An arginine sits on a loop of the target, the peptidase family U32 C-terminal domain-containing protein from Bacillales, placing a positive charge in a site rich in nonpolar side chains.

The target sequence is: MFGIHGKKTTFDFAGLVLHYDEKKQIVTLQQRNFFKQGDEVEFFGPEIENFTCKIETIWDEKGNELDAARHPLQIVKFKLDQKVYPSNMMRKGK

The starting binder, an antibody Fv, is: VH: EVQLVESGGGLIQPGGSLRLSCAASGFTISKDDMSWVRQAPGKGLEWVSVIITEWYPKYADSVKGRFTISRDNSKNTLYLQMNSLRAEDTAVYYCARLDTEARYYWGQGTLVTVSS VL: DIQMTQSPSSVSASVGDRVTITCRASQGIYDYLAWYQQKPGKAPKLLIYAASSLQSGVPSRFSGSGSGTDFTLTISSLQPEDFATYYCQQFQNTVRMTFGPGTKVDIK

This is the structural model for those sequences.
């Protein structure tokens, strides 16, 4: 799958889903590349259809707000309206 | 404590196939990124493949379509299936682990020689 | 793809010298960079991860600095066991490990 519109695009693998809290609609994600508030991203992987969304507020594990996920393998959380599962993945267009 | 032991290297003719294994101990292979990196004699390090989840393997362009990375979580073992081998695939093949703290661990390597 | 370059390609140095090796990425990689030491016939050994964090068991004479595109490995006082080839490696897109071409540190 090459992403949007079937044209070949380059993507950065940006996150690995660790957990999704259905009640709060909060994903817990291990960062795999830099991303920031406002970025458009695509979730993909087993048991979901690919979907895109815009990153809103990002928090670290301690609940501090982050403007960006900057550190390799940092664990972050953000609101996500669609359900995802552990081992689903997030990517970002270049 | 963390150990990665590669095996399955050897001499093979061009066009042949070979499967490399990387036995892991001291960690659970399914939880970390696992990669293959090779080094041709006298040359630098070249990334070959990574498996992040069973649904997200990736390959260098030079091996895409010929090599397949996989792991058997019950045996805690990483594999590289190499088909249609060419002389330029001759190298020491290392398996590498990226842990959750962004540190890479390496095995000792196994030599693959592709020669007539 | 992200390209990595290293400078110098080789350096001749004496025991006790300060050695500086630089690594440049073709685009910003933040702190997603590792440094390795490799001796002939051996696997690469991790020295520095996350650009500046010293790996356990690595002597404190090794240090890493930089972020973005320009990174430096420094050996503050070269020892006989430090004659080796040094590689930088990016992992910003954790899918691909891209290595610099290496810097050989030889005895003068």
């Amino acid at each position: 799958m090459f992403g949007i519109h079937g044209k070949k695009t380059t993507f950065d693998f940006a996150g690995l889903v660790l957990h999704y809290d259905e009640k709060k609609q909060i994903v817990t994600l291990q960062q795999r590349n830099f991303f920031k508030q406002g970025d458009e991203v695509e979730f993909f992987g087993p048991e979901i259809e690919n979907f895109t969304c815009k990153i809103e507020t990002i928090w670290d594990e301690k609940g501090n707000e982050l403007d960006a996920a900057r550190h390799p393998l940092q664990i972050v959380k953000f609101k996500l309206d669609q359900k995802v599962y552990p081992s689903n993945m997030m990517r970002k267009g270049k | 404590e963390v150990q990665l032991v590669e095996s399955g290297g050897g001499l093979i003719q061009p066009g042949g196939s070979l499967r490399l294994s990387c036995a892991a101990s001291g960690f659970t292979i399914s939880k970390d990124d696992m990669s293959w990196v090779r080094q041709a004699p006298g040359k630098g390090l070249e990334w070959v493949s990574v498996i992040i989840t069973e649904w997200y393997p990736k390959y260098a362009d030079s091996v895409k379509g010929r090599f397949t990375i996989s792991r058997d979580n019950s045996k805690n073992t990483l594999y590289l299936q190499m088909n249609s081998l060419r002389a330029e695939d001759t190298a020491v093949y290392y398996c590498a682990r990226l842990d959750t703290e962004a540190r890479y661990y390496w095995g000792q390597g196994t030599l693959v020689t592709v020669s007539s | 793809d992200i390209q990595m370059t290293q400078s110098p390609s080789s350096v001749s140095a004496s025991v006790g010298d300060r050695v500086t090796i630089t690594c440049r990425a073709s685009q910003g990689i933040y702190d997603y960079l590792a440094w390795y030491q490799q001796k002939p016939g051996k696997a690469p050994k991790l020295l520095i991860y996350a650009a500046s964090s010293l790996q356990s068991g690595v002597p404190s004479r090794f240090s890493g600095s930089g972020s973005g595109t320009d990174f430096t490995l420094t050996i503050s006082s070269l020892q006989p066991e430090d004659f080796a080839t040094y590689y930088c490696q990016q992992f910003q897109n954790t899918v691909r490990m891209t290595f610099g071409p290496g810097t050989k540190v030889d005895i003068k």

All structures and binding outcomes here are computed predictions, not measurements. Numbering is sequential along each chain, and binder residues are marked heavy or light.

That arginine, Arg32, begins in a salt bridge with heavy Asp33. The heavy chain also covers the target's Phe13, Phe44, Pro46, Leu73 and Met89, while the light chain meets Phe13, Phe34 and the loop from Arg70 to Pro72. Each mutant is made from, and compared with, the working design, meaning the best so far.

## Heavy 33, light 31

Do heavy D33N and light D31Y improve affinity? No, predicted affinity drops sharply.

The mutant cannot be placed reliably on the target. Asparagine keeps the shape of heavy Asp33 but lacks the charge that pairs with Arg32, a likely cause. Light Asp31 has no consistent contact, though its replacement could also contribute.

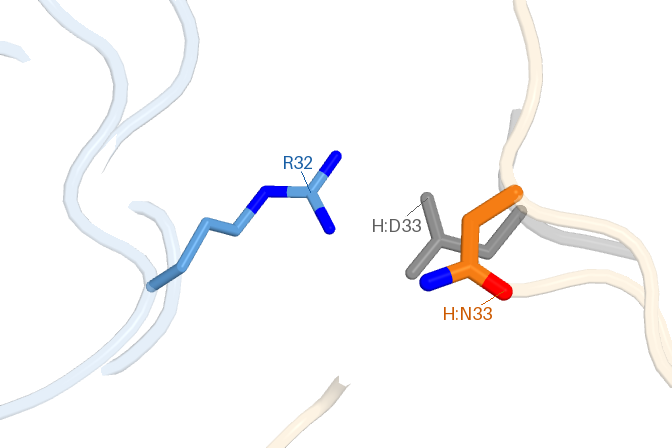
Heavy D33N is overlaid on the earlier pose beside Arg32, with the old side chain gray, the new one orange and the target blue. Each close-up shows one of several predicted models, with close polar atoms joined by dashes; the text goes by what most predictions agree on, which may be fewer bonds.

## Heavy 52, light 32

Do heavy I52W and light Y32Q reduce the binder's hold? Yes, the modelled hold is greatly reduced.

Beforehand, heavy Ile52 rests on Phe13, and light Tyr32 on Arg70, His71 and Pro72. Afterwards, no dependable arrangement emerges. Tryptophan may crowd its neighbours, or glutamine may cover the loop poorly.

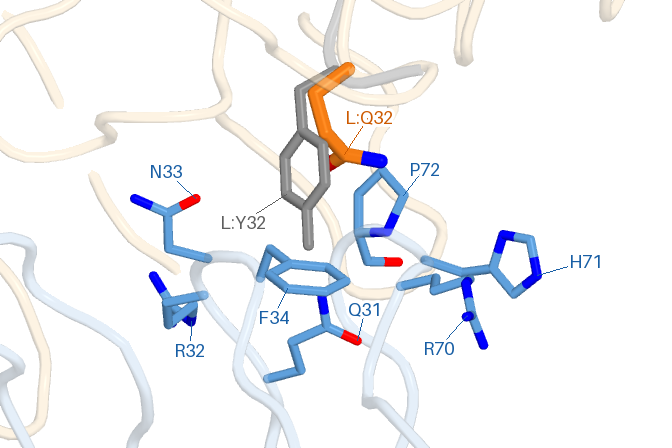
Light Y32Q is overlaid on the earlier pose near the target's Arg70, His71 and Pro72.

## Light 30

Is light Y30V beneficial, detrimental or neutral? Neutral, in the prediction.

Valine lies against Phe34 as tyrosine does, and heavy Ala102 gains contact with Pro72. A smaller nonpolar group apparently suffices here, but with no clear gain, the tyrosine stays.

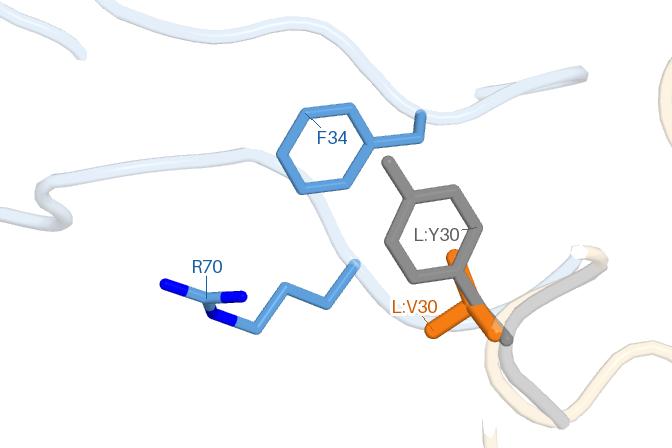
Light Y30V appears with the target's Phe34 and Arg70.

## Light 94

Could light T94L weaken the interaction? Unlikely; it is predicted to strengthen it.

Light Thr94, in CDR-L3, only grazes Arg32. Leucine nestles against Arg32, Pro72 and Leu73, and its backbone hydrogen-bonds to that of Arg32. The larger nonpolar side chain probably fills space between the target's loops and helps align the backbones. The change enters the working design.

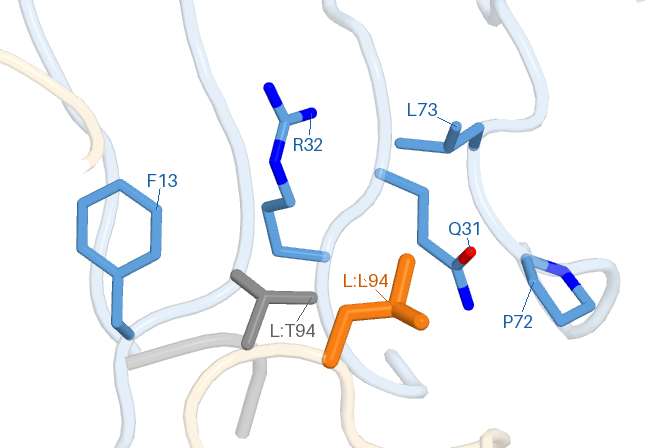
Light T94L sits among the target's Phe13, Gln31, Arg32, Pro72 and Leu73.

## Heavy 56 and 101

Are heavy Y56F and heavy E101L deleterious to binding? Yes, severely so, as computed.

Without its hydroxyl, the ring at heavy 56 still meets Phe13, Phe44 and Met89. Heavy 101 loses its faint touch on Leu73. Elsewhere, heavy Leu98 stops packing against Leu73, light Tyr30 against Phe34, and light Tyr32 against Arg70. This suggests a wider shift, which cannot be pinned on either change alone.

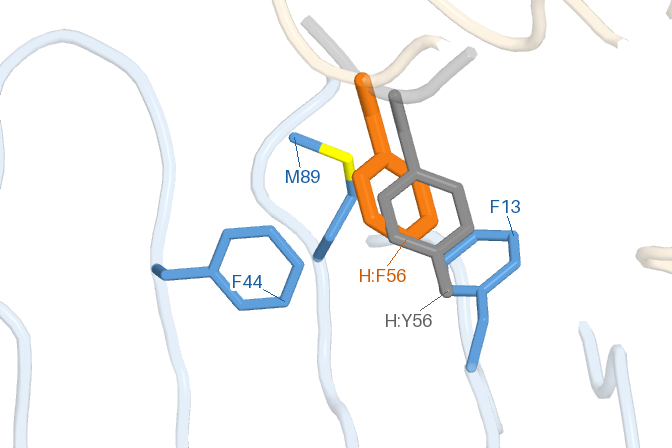
Heavy Y56F faces the target's Phe13, Phe44 and Met89.

## Heavy 32 and 56, light 32

Does binding survive heavy D32S, heavy Y56F and light Y32N intact? No, it is predicted to weaken.

Heavy 32 still has no steady partner, and heavy 56 keeps its own. Light Asn32 stays on Pro72 and hydrogen-bonds to the Arg70 backbone, while light Asp31 takes over the tyrosine's bond to His71. However, heavy Ala102 leaves Leu73, light Phe91 leaves Pro72, and light Tyr30 loses a hydrogen bond to Arg70. Those losses may outweigh the new bonds.

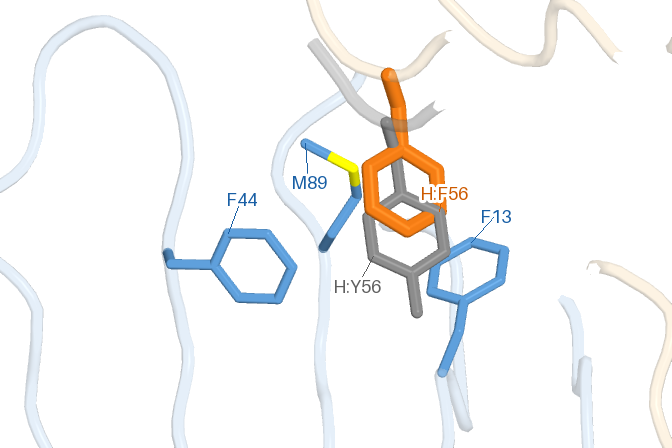
Heavy Y56F is drawn with the target's Phe13, Phe44 and Met89.

## Heavy 33 and 56, light 30

Would you expect heavy D33T, heavy Y56V and light Y30E to improve affinity? They do not; computed affinity falls steeply.

No trustworthy pose results. Threonine cannot form the Arg32 salt bridge, valine offers less surface to Phe13, Phe44 and Met89, and glutamate puts a charge beside Phe34. Any of these could be responsible.

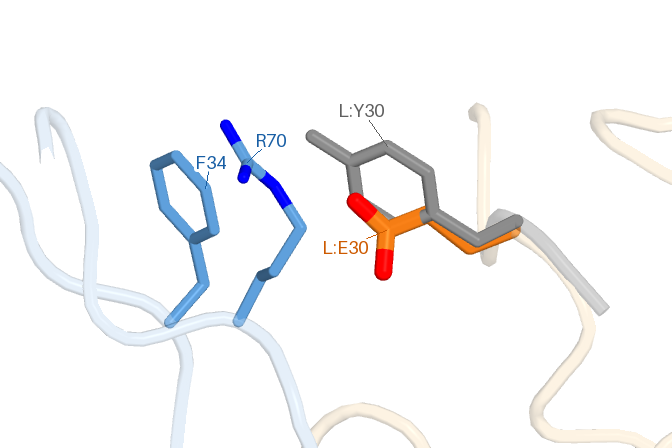
Light Y30E is overlaid on the earlier pose near the target's Phe34 and Arg70.

## Light 32 and 91

Do light Y32N and light F91L loosen the hold on the target? No, the predicted hold becomes firmer.

Light Asn32 again trades the tyrosine's broad loop contact for a hydrogen bond to the Arg70 backbone, while staying on Pro72. Light Tyr30 again loses its bond to Arg70. This time, though, light 91 remains against Pro72, and heavy Ala102 joins it. Leucine may fit beside the asparagine better than phenylalanine does. Both changes are carried forward.

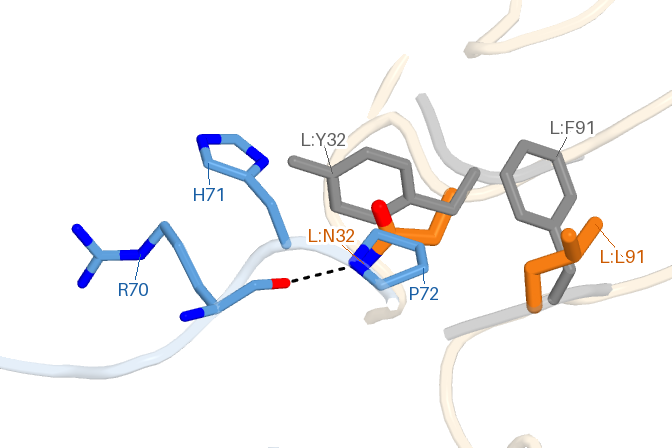
Light Y32N and light F91L appear with the target's Arg70, His71 and Pro72.

## Heavy 101

Would you call heavy E101L beneficial, detrimental or neutral? Detrimental, by prediction.

Neither side chain touches the target consistently, so contacts do not explain the result. The change may also account for part of the earlier loss alongside heavy Y56F.

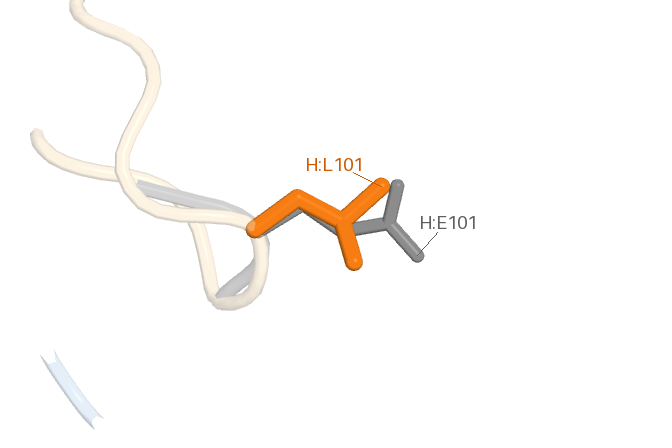
Heavy E101L is shown with no target residue close enough to draw.

## Heavy 57 and 100

Could heavy P57R and heavy T100R weaken the interaction? Probably not; they are expected to strengthen it.

Heavy 57 has no stable contact before or after, and heavy 100 merely brushes Leu73 as either residue. The contacts offer no clear reason, and neither change can take sole credit. Both join the working design.

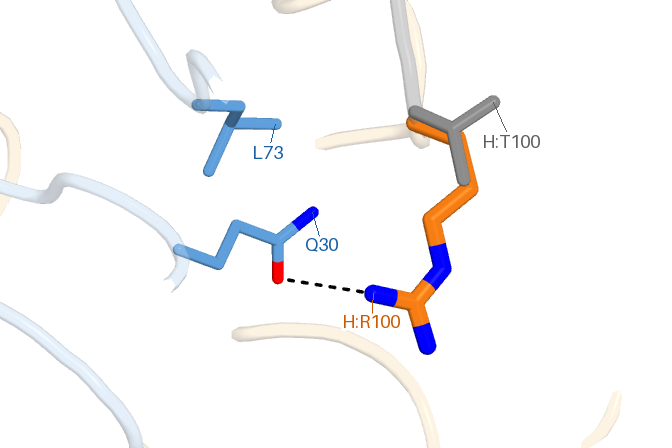
Heavy T100R appears near the target's Gln30 and Leu73.

## Heavy 33, light 92

Are heavy D33W and light Q92L harmful to binding? Yes, the predicted harm is large.

The binder's position becomes uncertain. Tryptophan puts a bulky, neutral ring where heavy Asp33 pairs with Arg32, again pointing to the salt bridge. Light Gln92 only skims Arg32, Asn33, Phe34 and Arg70, but leucine might also suit those mostly polar neighbours poorly.

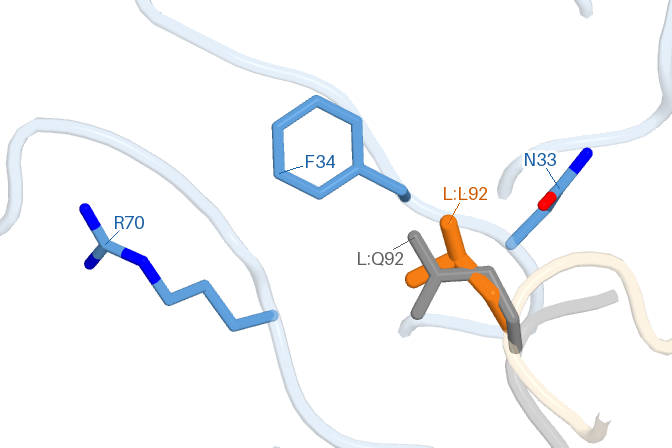
Light Q92L is overlaid on the earlier pose near the target's Asn33, Phe34 and Arg70.

## Heavy 31, 54 and 56

Does binding survive heavy K31S, heavy E54D and heavy Y56F intact? Yes, and it is predicted to improve.

Heavy 31 and 54 make no lasting contact either way, and heavy Phe56 keeps the tyrosine's partners. Their neighbours adjust: heavy Ile52 moves from Phe13 to Arg32, heavy Thr53 reaches Ser87, and heavy Trp55 gains Phe44, while light Asn93 leaves Asn33. CDR-H2 seems to seat better. Since heavy Y56F also appears in losing mutants, its value may depend on its company. All three changes are kept.

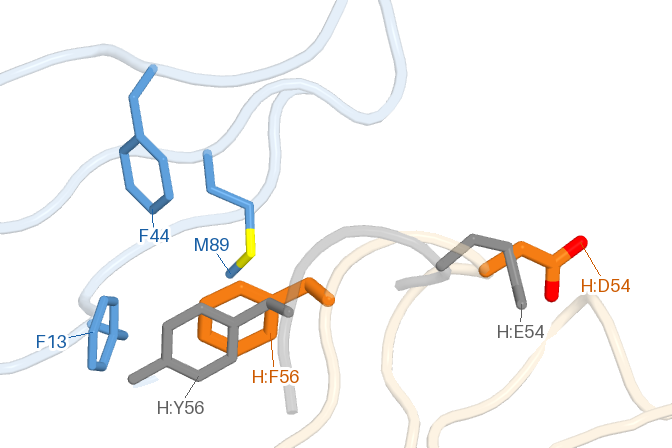
Heavy Y56F and heavy E54D appear with the target's Phe13, Phe44 and Met89.

## Heavy 56

Does heavy F56S improve affinity? No, modelled affinity drops a long way.

Serine loses Phe44 and scarcely reaches Phe13 and Met89. Heavy Asp33 and heavy Ile52 stop packing against Arg32, the latter returning to Phe13, and heavy Thr53 slides from Ser87 to Leu16. This lone change suggests that the ring both covers the hydrophobic patch and positions its neighbours.

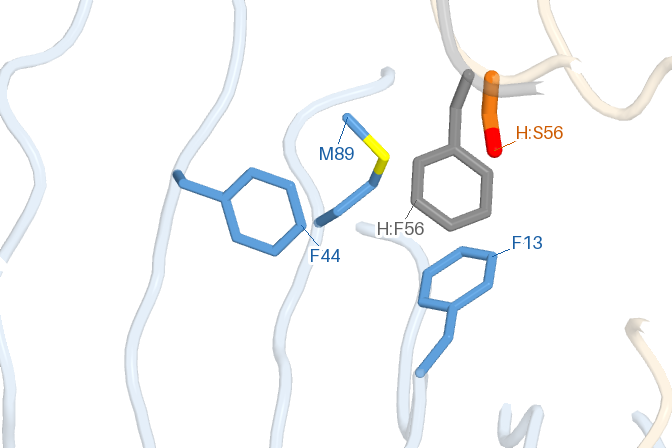
Heavy F56S faces the target's Phe13, Phe44 and Met89.

## Heavy 33, 56 and 100

Do heavy D33Y, heavy F56D and heavy R100E reduce the hold? Yes, the predicted hold is far weaker.

No convincing complex emerges. The changes remove the charge paired with Arg32, bring a carboxylate to the hydrophobic patch, and replace heavy Arg100, which now hydrogen-bonds to Gln30 in the working design. Each is a plausible cost.

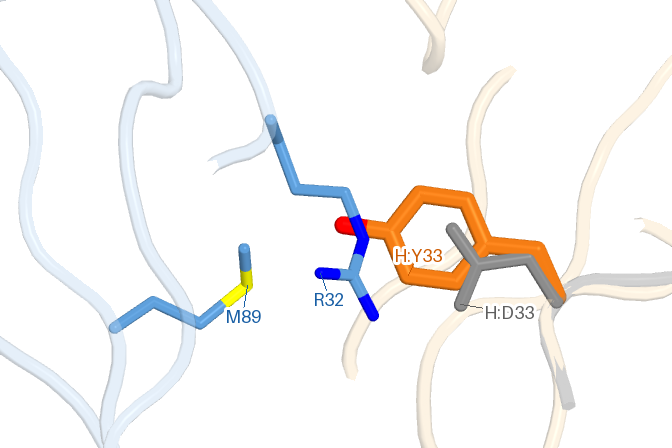
Heavy D33Y is overlaid on the earlier pose near the target's Arg32 and Met89.

## Heavy 56, light 91

Are heavy F56Y and light L91F together beneficial, detrimental or neutral? Strongly detrimental, as modelled.

Both restore starting residues. Heavy Tyr56 keeps the same partners, but light Phe91 hardly meets Pro72. The recent gains at heavy 52, 53 and 55 reverse, although light Tyr30 regains its bond to Arg70 and light Asn93 its contact with Asn33. Light Phe91 also slips from Pro72 in the earlier mutant pairing it with light Asn32, hinting at a mismatch, but the restored hydroxyl may matter too.

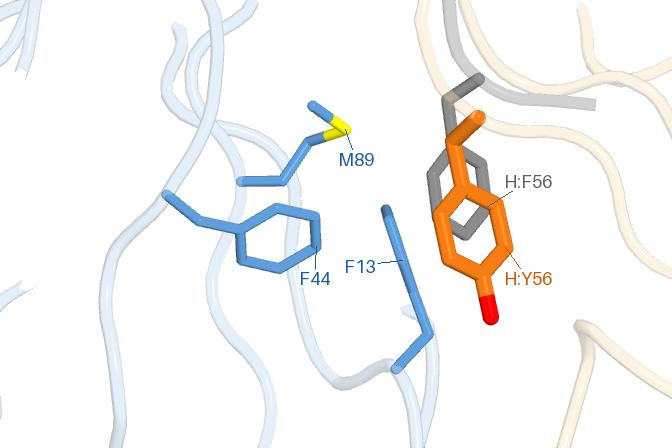
Heavy F56Y appears with the target's Phe13, Phe44 and Met89.

## What the target wants

The best design carries heavy K31S, E54D, Y56F, P57R and T100R with light Y32N, F91L and T94L. It is predicted to bind far better than the start, through a confidently modelled interface.

Its sequence is: VH: EVQLVESGGGLIQPGGSLRLSCAASGFTISSDDMSWVRQAPGKGLEWVSVIITDWFRKYADSVKGRFTISRDNSKNTLYLQMNSLRAEDTAVYYCARLDREARYYWGQGTLVTVSS VL: DIQMTQSPSSVSASVGDRVTITCRASQGIYDNLAWYQQKPGKAPKLLIYAASSLQSGVPSRFSGSGSGTDFTLTISSLQPEDFATYYCQQLQNLVRMTFGPGTKVDIK

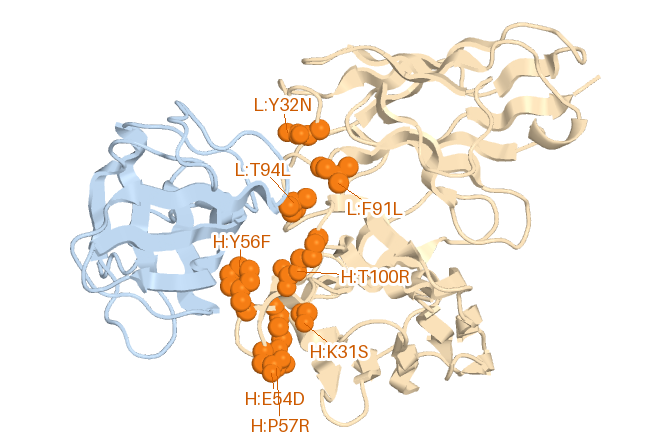
The final complex shows the target in pale blue, the binder in pale orange and the changed side chains as orange spheres.

The predictions favor aspartate at heavy 33, opposite Arg32, and an aromatic ring at heavy 56, here phenylalanine, over Phe13, Phe44 and Met89. Beside it, heavy Trp55, never varied, spans Phe44 to Pro46 and Ser87 to Met89, hydrogen-bonding to Ser87.

Around the target's Pro72, they favor leucine at light 94, along with leucine at light 91 paired with an asparagine at light 32 that bonds to the Arg70 backbone. Light 30 accepts tyrosine or valine against Phe34, and arginines at heavy 57 and 100 help as a pair.

They disfavor a small polar residue at heavy 56, leucine at heavy 101, and restoring heavy Tyr56 and light Phe91 together. They also argue against replacing heavy Asp33: every mutant that does so loses a reliable pose, although each carries other changes too.